# Side-chain replacements in a nanobody against ribonucleotide reductase

The target was ribonucleotide reductase from an unclassified Boseongicola.

Target sequence: MERQLNTGARRRLPERRLSETRRLVWAGQTIHVTVGHGPDSLEPREIFYAGGYRSGSDMEALVSDLCVALSVMLQHEGVTAAALRKSMGDTFDVRTGEPMPASILGLLLEELTRPPD

Starting nanobody, numbered sequentially rather than by an antibody scheme: QVQLVESGGGLVQVGGSLRLSCVVSGSVSDLDYMGWYRQAPGKRREMVADILSDGSTAYAGSVKGRFTISRDNAKKTSYLQMNNVKPEDTGVYYCRLLDDSVYWGQGTQVTVSS

Modelled complex:
Amino acid sequence: MERQLNTGARRRLPERRLSETRRLVWAGQTIHVTVGHGPDSLEPREIFYAGGYRSGSDMEALVSDLCVALSVMLQHEGVTAAALRKSMGDTFDVRTGEPMPASILGLLLEELTRPPD
Amino acid sequence: QVQLVESGGGLVQVGGSLRLSCVVSGSVSDLDYMGWYRQAPGKRREMVADILSDGSTAYAGSVKGRFTISRDNAKKTSYLQMNNVKPEDTGVYYCRLLDDSVYWGQGTQVTVSS
Repeated sequence: MERQLNTGARRRLPERRLSETRRLVWAGQTIHVTVGHGPDSLEPREIFYAGGYRSGSDMEALVSDLCVALSVMLQHEGVTAAALRKSMGDTFDVRTGEPMPASILGLLLEELTRPPD
Repeated sequence: QVQLVESGGGLVQVGGSLRLSCVVSGSVSDLDYMGWYRQAPGKRREMVADILSDGSTAYAGSVKGRFTISRDNAKKTSYLQMNNVKPEDTGVYYCRLLDDSVYWGQGTQVTVSS
């Protein structure tokens, strides 16, 4: 038994005029991601890695794959960034004591809860 | 239709106090994850405080010890008590609710003057 996400369905990528690139910092490293929204709402439906780590690095591969997985999940009805963010862990920055997401996945989801610009 | 309405903002003197309120109206499935954010001119909206349904809280380091977040589930309201305010606390304060979607209030201006 095999699960199919997009059986013959087409992506509506050209209609995503509301995409924007955002700057994030994780463990001292600046990264960039591009957030895409659905045509009828401000709900984020896509996130793409847009640079920051060295080409070919383990972190580039990890963050790129996380963004792909998030995009697949967010394009399912009933799945939202808010719901996913609530399930993610929190911690404190060792250096500053500031509250923060416990993982880079949590950071990506927290960013998706911010209003688009 | 879910709406968040902030109130209680205004002008406050350095060292003074102010209490912000955020009332949630409309049909929500969960009031589990409520919070306050603020935005100073030219800066990104930043977390100030969060409170969960079990009462657990987290605060930005810049406000810890001075601000207190609380909630009243019967009134569907969260509160931010701001004590010993500083000029750096000036900004627009937004209420956030994480439910089946993200909901933001329209913001309330807080201005700290000497």

All structures and binding effects here were computed, not measured, and may be mistaken.

Mutant 1. S101→F replaced a serine in the binder's CDR3 loop that hydrogen-bonded to target E43. The predicted effect on binding was strongly unfavorable, so the starting design remained the current lead. The mutant could not be placed reliably on the target. Phenylalanine cannot make serine's side-chain hydrogen bond, but without a dependable structure the cause remained open.

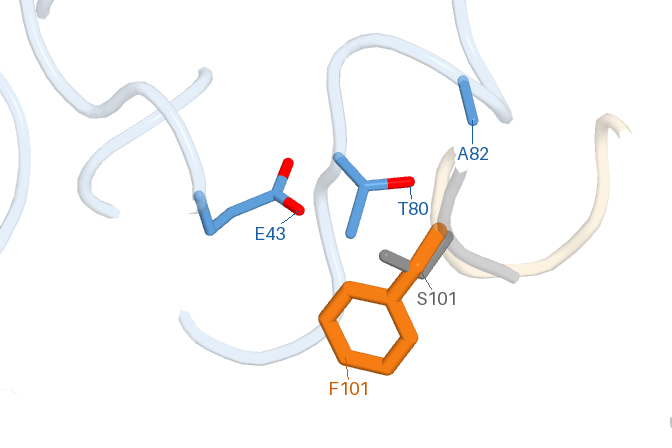
S101→F overlaid on the earlier design's pose, with the old side chain gray, the new one orange, and target E43, T80 and A82 blue. Here and below, any dashes link polar atoms that lie close in one sampled model; the text follows the consensus of the predictions, so the two can differ.

Mutant 2. A58→L enlarged a CDR2 residue that only grazed target P99. Predicted binding strength was higher than for the current lead, and the replacement was carried forward. L58 packed against target F92. Elsewhere, binder R44 gained a salt bridge to target D117, and binder D99 a backbone hydrogen bond to target K86. Leucine probably helped by bringing a nonpolar surface to an aromatic ring that alanine was too short to reach.

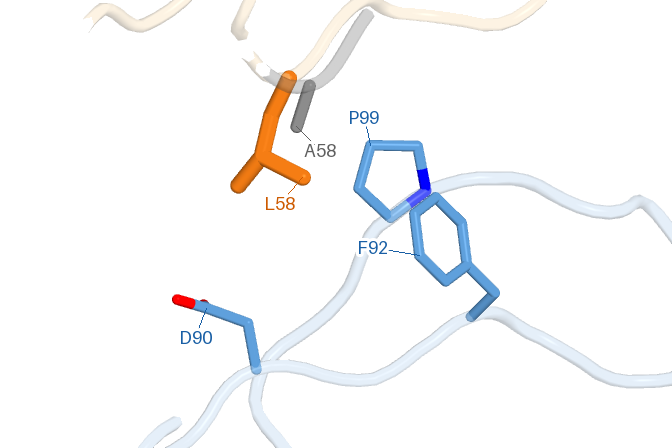
A58→L with target D90, F92 and P99.

Mutant 3. D32→Y/S101→H/V102→N altered CDR1 and CDR3. Binder D32 had lain against target K86 and formed a salt bridge with it, while S101 hydrogen-bonded to target E43 and V102 rested on target T113. After these replacements, the modelled complex was far less stable, and they were dropped. No dependable binding arrangement emerged. Losing a charge pair or a nonpolar contact could have mattered, but the effects could not be separated.

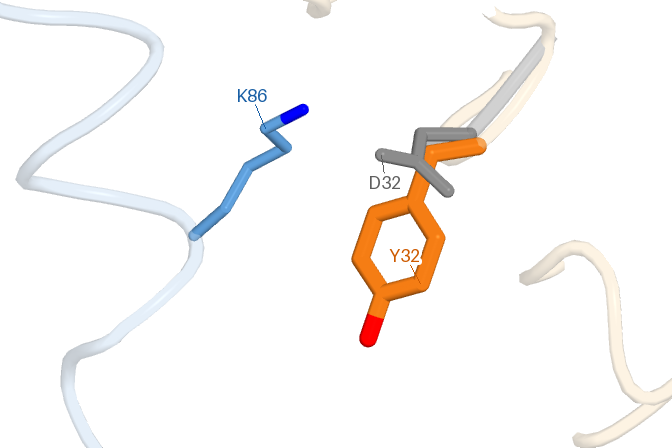
D32→Y overlaid on the earlier pose, beside target K86.

Mutant 4. R96→S shortened a CDR3 residue that made a salt bridge to target E110 and a hydrogen bond to target T113. The mutant was predicted to lose much of its affinity, so the current lead stood. Its position on the target was uncertain. Serine has neither the charge nor the reach of arginine, which suggested that these polar links were an important anchor.

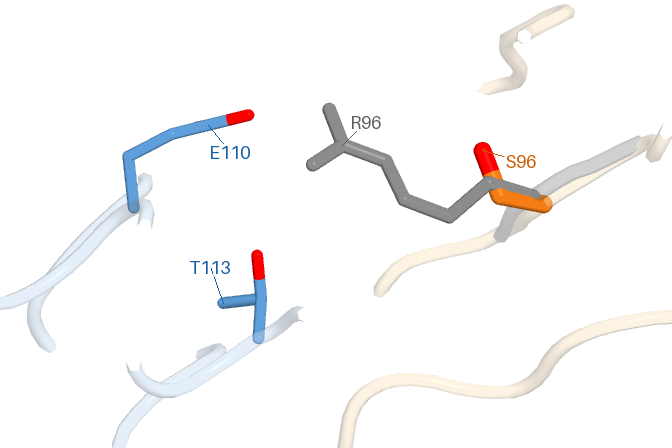
R96→S overlaid on the earlier pose, with target E110 and T113.

Mutant 5. S101→V removed the binder hydroxyl that bonded to target E43. The computed effect on binding was roughly neutral, and serine was retained. Valine only brushed target E43, T80 and A82. Binder R44 gained packing against target R114, while binder D32 lost its packing and salt bridge with target K86. The hydrogen bond to E43 appeared dispensable, although the changes elsewhere complicated that reading.

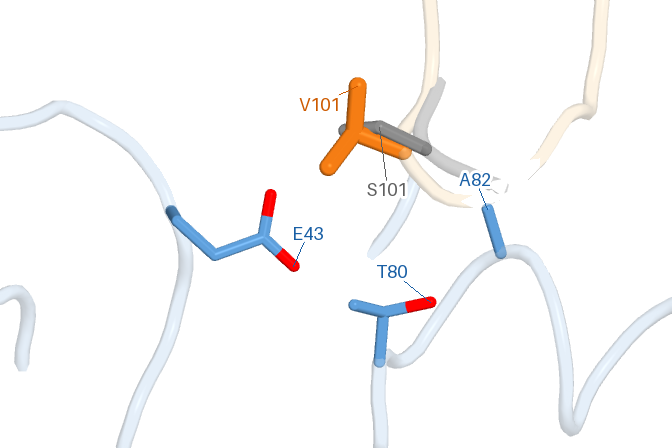
S101→V with target E43, T80 and A82.

Mutant 6. D32→Q/Y33→W/L98→E changed binder residues that all lay against target K86. D32 also paired with its charge, and L98 also touched target A82 and T113. Binding was predicted to be much weaker than for the current lead, and the set was discarded. No trustworthy complex was obtained. Placing a carboxylate where leucine had packed was plausibly costly, since charged groups resist leaving water, but either CDR1 replacement could also have contributed.

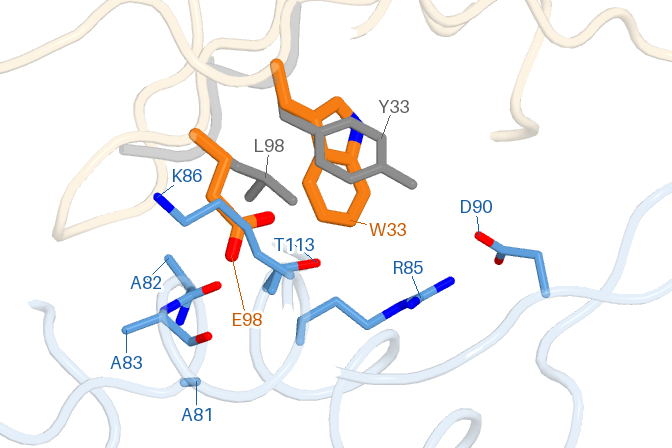
L98→E and Y33→W overlaid on the earlier pose, with target residues including A82, K86, D90 and T113.

Mutant 7. D32→T/D99→N/S101→G affected the binder's salt bridge from D32 to target K86, its backbone hydrogen bond from D99 to the same lysine, and its hydrogen bond from S101 to target E43. The resulting complex was computed to be far less stable, and none of the replacements was kept. The new contacts could not be established. Removing negative charge around K86 while loosening CDR3 was one possible explanation, with no single replacement clearly responsible.

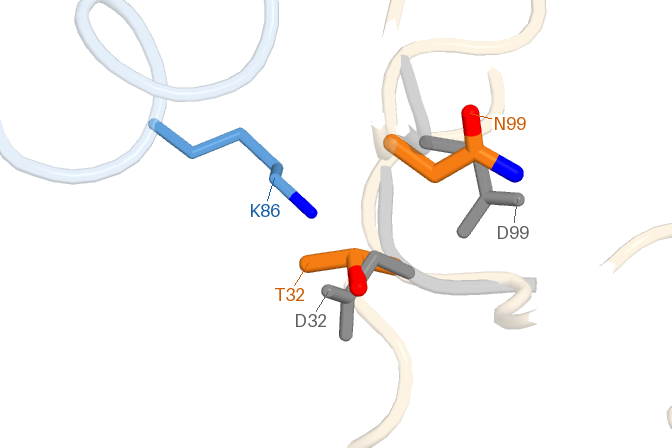
D32→T and D99→N overlaid on the earlier pose, near target K86.

Mutant 8. V102→R put a long, charged side chain where the binder's valine had rested on target T113. This mutant lost a great deal of predicted affinity and was set aside. It had no convincing placement on the target. A site that accommodated a compact, nonpolar residue may have had difficulty with arginine's bulk or charge.

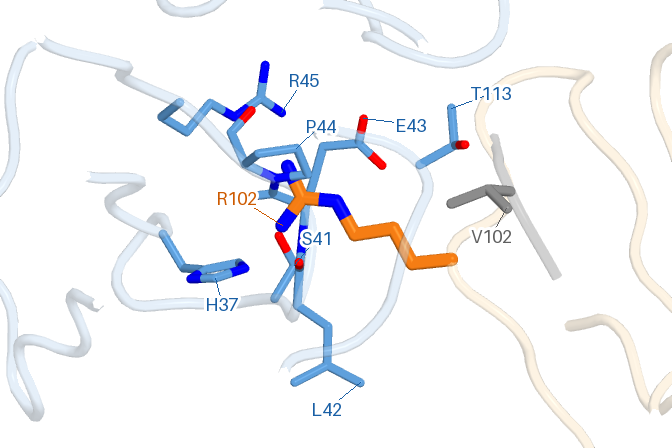
V102→R overlaid on the earlier pose, with target residues including H37, E43, R45 and T113.

Mutant 9. D100→G removed the side chain of a CDR3 residue that made a backbone hydrogen bond to target T80. The modelled effect on binding was highly unfavorable, so aspartate stayed. No reliable structure resulted, and the old contact alone did not explain the loss, because glycine can still form backbone hydrogen bonds. Aspartate may have helped to shape the loop or supplied useful negative charge near target K86.

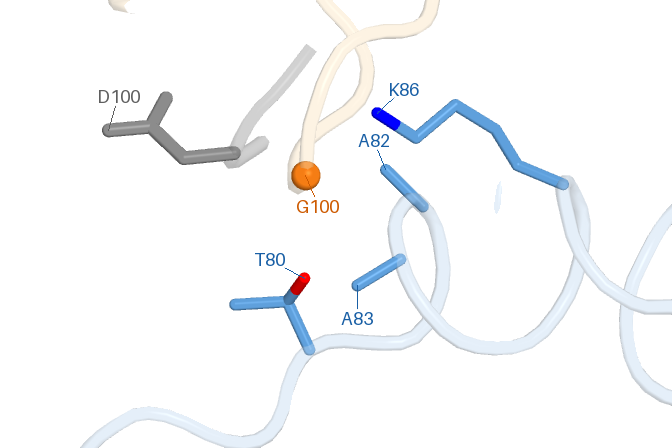
D100→G overlaid on the earlier pose, with target T80, A82, A83 and K86.

Mutant 10. D32→S/L98→G/D100→Y replaced the binder's charge partner for target K86, the leucine lying against target A82, K86 and T113, and the aspartate with a backbone bond to target T80. Expected binding strength fell far below that of the current lead, which was retained. The bound geometry was unresolved. Glycine probably left a gap where leucine had been, but the loss of both acidic side chains could equally have mattered.

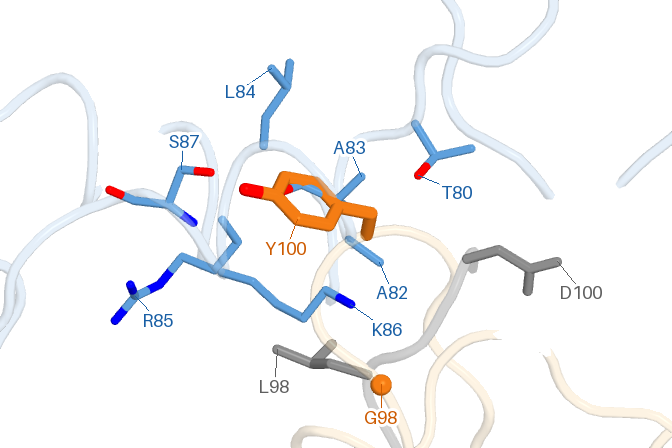
D100→Y and L98→G overlaid on the earlier pose, with target residues including T80, A82, R85 and K86.

Mutant 11. L98→E/D99→E/V102→L was confined to CDR3. L98 had contacted target A82, K86 and T113, D99 had made a backbone bond to target K86, and V102 had touched target T113. With these replacements, the predicted complex was much less stable, and they were not adopted. No credible arrangement was found. Sharing L98→E with mutant 6 made that replacement a suspect, although it was never tested alone.

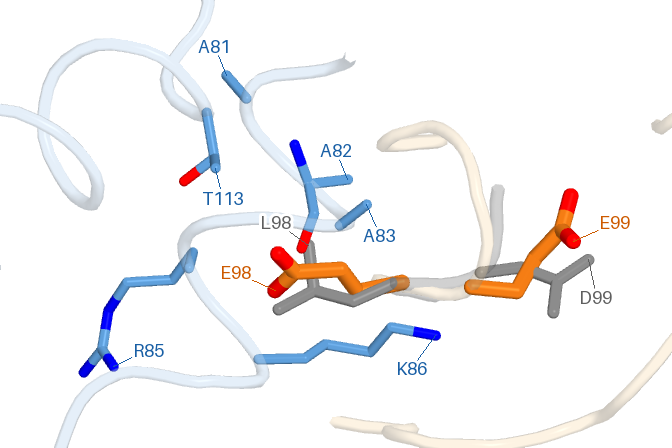
L98→E and D99→E overlaid on the earlier pose, with target residues including A82, R85, K86 and T113.

Mutant 12. Y33→D/Y59→K/S101→P changed a residue in each CDR. Binder Y33 had leaned on target K86, Y59 had grazed target P99, and S101 had bonded to target E43. The mutant suffered a large loss of computed affinity, leaving the current lead in place. Its contacts were too uncertain to interpret. Aspartate offers less packing surface than tyrosine, and proline restricts the backbone, but neither explanation could be singled out.

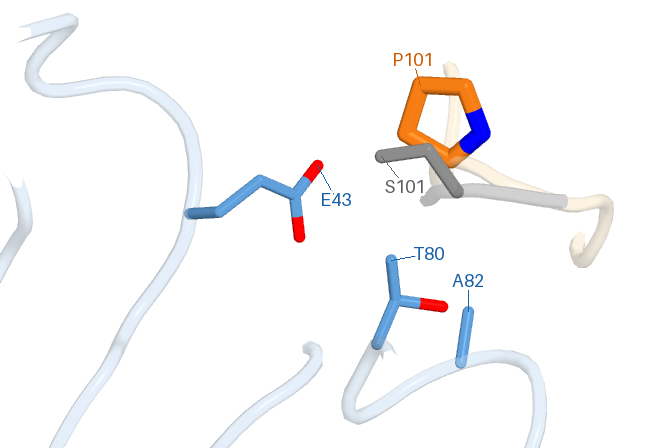
S101→P with target E43, T80 and A82.

Mutant 13. Y33→L exchanged the CDR1 ring lying against target K86 for a shorter, branched side chain. The predicted effect was unfavorable for binding, and tyrosine was kept. L33 made no lasting contact with the target. The hydrogen bonds from binder D99 to target K86 and from binder S101 to target E43 also disappeared, although binder R44 gained packing against target R114. Position 33 seemed to need enough reach to lie along the lysine.

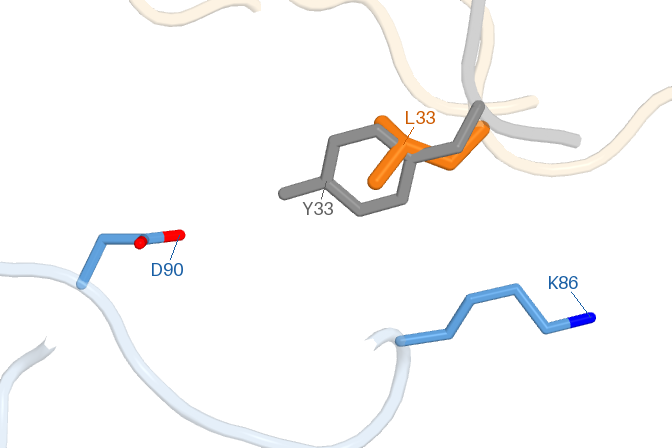
Y33→L with target K86 and D90.

Mutant 14. S101→F again replaced the serine bonded to target E43, this time in a binder carrying L58. Predicted binding strength was about level with the current lead, which stayed unchanged. The ring packed against target E43 and T80, perhaps compensating for the lost hydrogen bond. The contacts did not explain the contrast with mutant 1, but that earlier result evidently had not meant that position 101 lacked room for a ring.

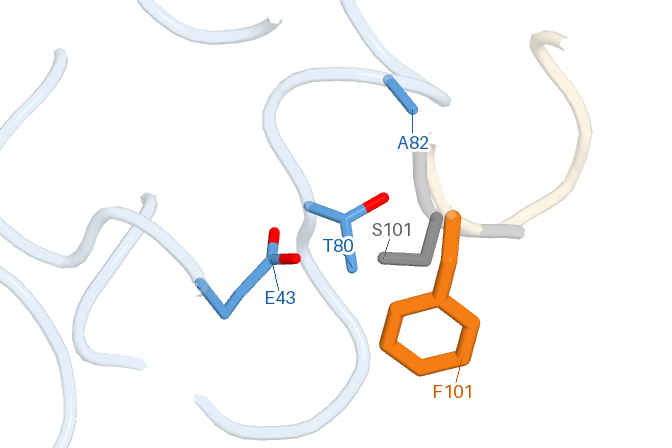
S101→F with target E43, T80 and A82.

Mutant 15. D99→G removed the side chain of the CDR3 residue that made a backbone hydrogen bond to target K86. The modelled complex became more stable, and this mutant became the current lead, carrying L58 and G99. The backbone bond survived, while binder V102 gained packing against target A82 and binder R44 against target R114. Glycine's conformational freedom may have let the loop settle more closely. The opposite result at neighboring D100 showed how local such an effect could be.

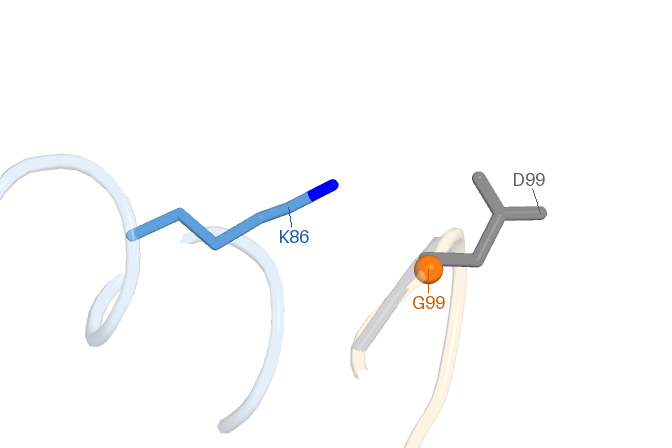
D99→G beside target K86.

Mutant 16. L58→H replaced the CDR2 leucine, which by then lay against both target D90 and F92. The mutant was expected to lose affinity sharply, so leucine was retained. No well-defined complex emerged. Histidine's flat, more polar ring was probably a poor substitute for leucine's hydrocarbon surface against F92.

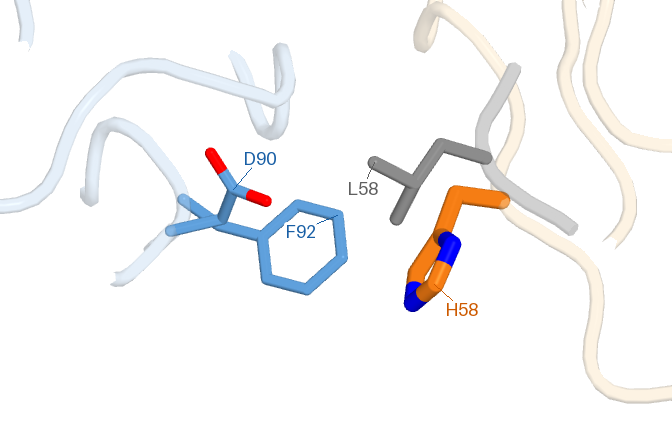
L58→H with target D90 and F92.

Mutant 17. L58→D introduced a short, acidic side chain at the same binder contact with target D90 and F92. The computed effect on binding was strongly unfavorable, and the current lead stood. The mutant's placement was unreliable. Aspartate would be expected both to give up nonpolar packing against F92 and to repel D90, consistent with a preference for a sizeable hydrophobic residue here.

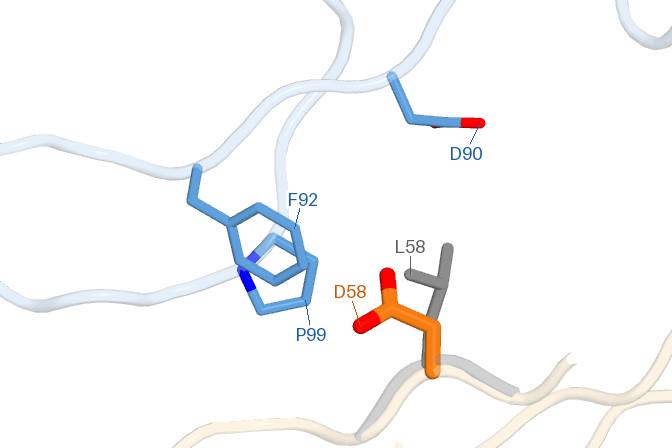
L58→D overlaid on the earlier pose, with target D90, F92 and P99.

Mutant 18. Y33→R/L52→K/S101→Y spanned all three CDRs. Binder Y33 had packed against target K86 and hydrogen-bonded to its backbone, L52 had made no persistent contact, and S101 had bonded to target E43. Predicted binding was stronger than for the current lead, and all three replacements were kept. R33 still lay against K86 and formed a salt bridge with target D90, despite sitting near the like charge of target R85. K52 only brushed D90, and Y101 packed against target E43 and T80. Target K86 gained salt bridges to binder D30 and D100, but lost its salt bridge to D32 and its backbone bond to G99. Binder V102 also lost its packing against target A82. Better charge pairing was a plausible source of the gain, though no replacement could be credited alone.

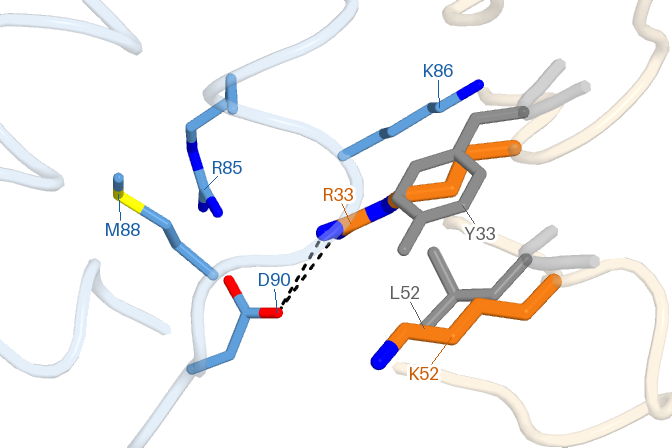
Y33→R and L52→K with target R85, K86, M88 and D90.

Mutant 18 was the best design overall, differing from the start by Y33→R/L52→K/A58→L/D99→G/S101→Y. It was predicted to bind far better than the starting nanobody, although confidence in its modelled interface was only moderate.

Final sequence: QVQLVESGGGLVQVGGSLRLSCVVSGSVSDLDRMGWYRQAPGKRREMVADIKSDGSTLYAGSVKGRFTISRDNAKKTSYLQMNNVKPEDTGVYYCRLLGDYVYWGQGTQVTVSS

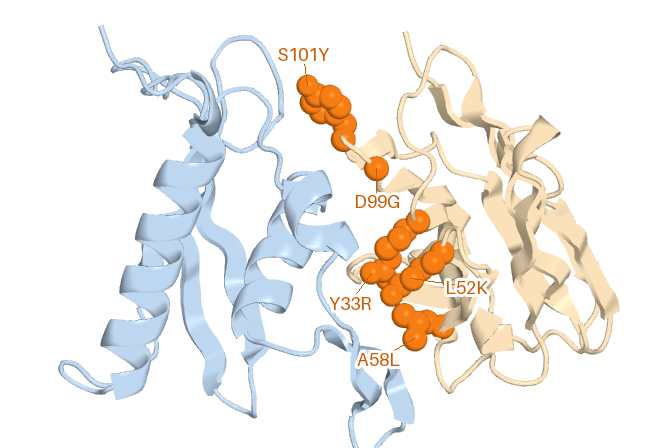
The whole final complex, with the target pale blue, the binder pale orange, and side chains that differ from the start as orange spheres.

For this target, the predictions favored nonpolar packing combined with well-placed charges. Binder position 58 did best with a hydrophobic side chain long enough to reach target F92, and position 96 with an arginine that paired with target E110. Around target K86, the best design offered acidic residues at 30, 32 and 100, together with a long side chain at 33, where arginine also reached target D90. Within CDR3, the predictions favored glycine at 99 and supported keeping nonpolar L98 and V102 against target T113, although L98 was changed only in combinations. Position 101 was more permissive, accepting serine, valine or an aromatic ring in binders carrying L58.

The framework also carried part of the modelled interface, though it was never varied. Binder Y37 hydrogen-bonded to target E110, R44 paired with target E111 and D117, R45 and W104 held the target stretch from T113 to P115, and M47 and G61 met target P99 and E98, respectively.

The predictions argued against polar or acidic residues at binder position 58, shorter side chains at 33 or 96, glycine at 100 and arginine at 102. Less directly, they also argued against giving up leucine's packing at 98 for a charge or a gap.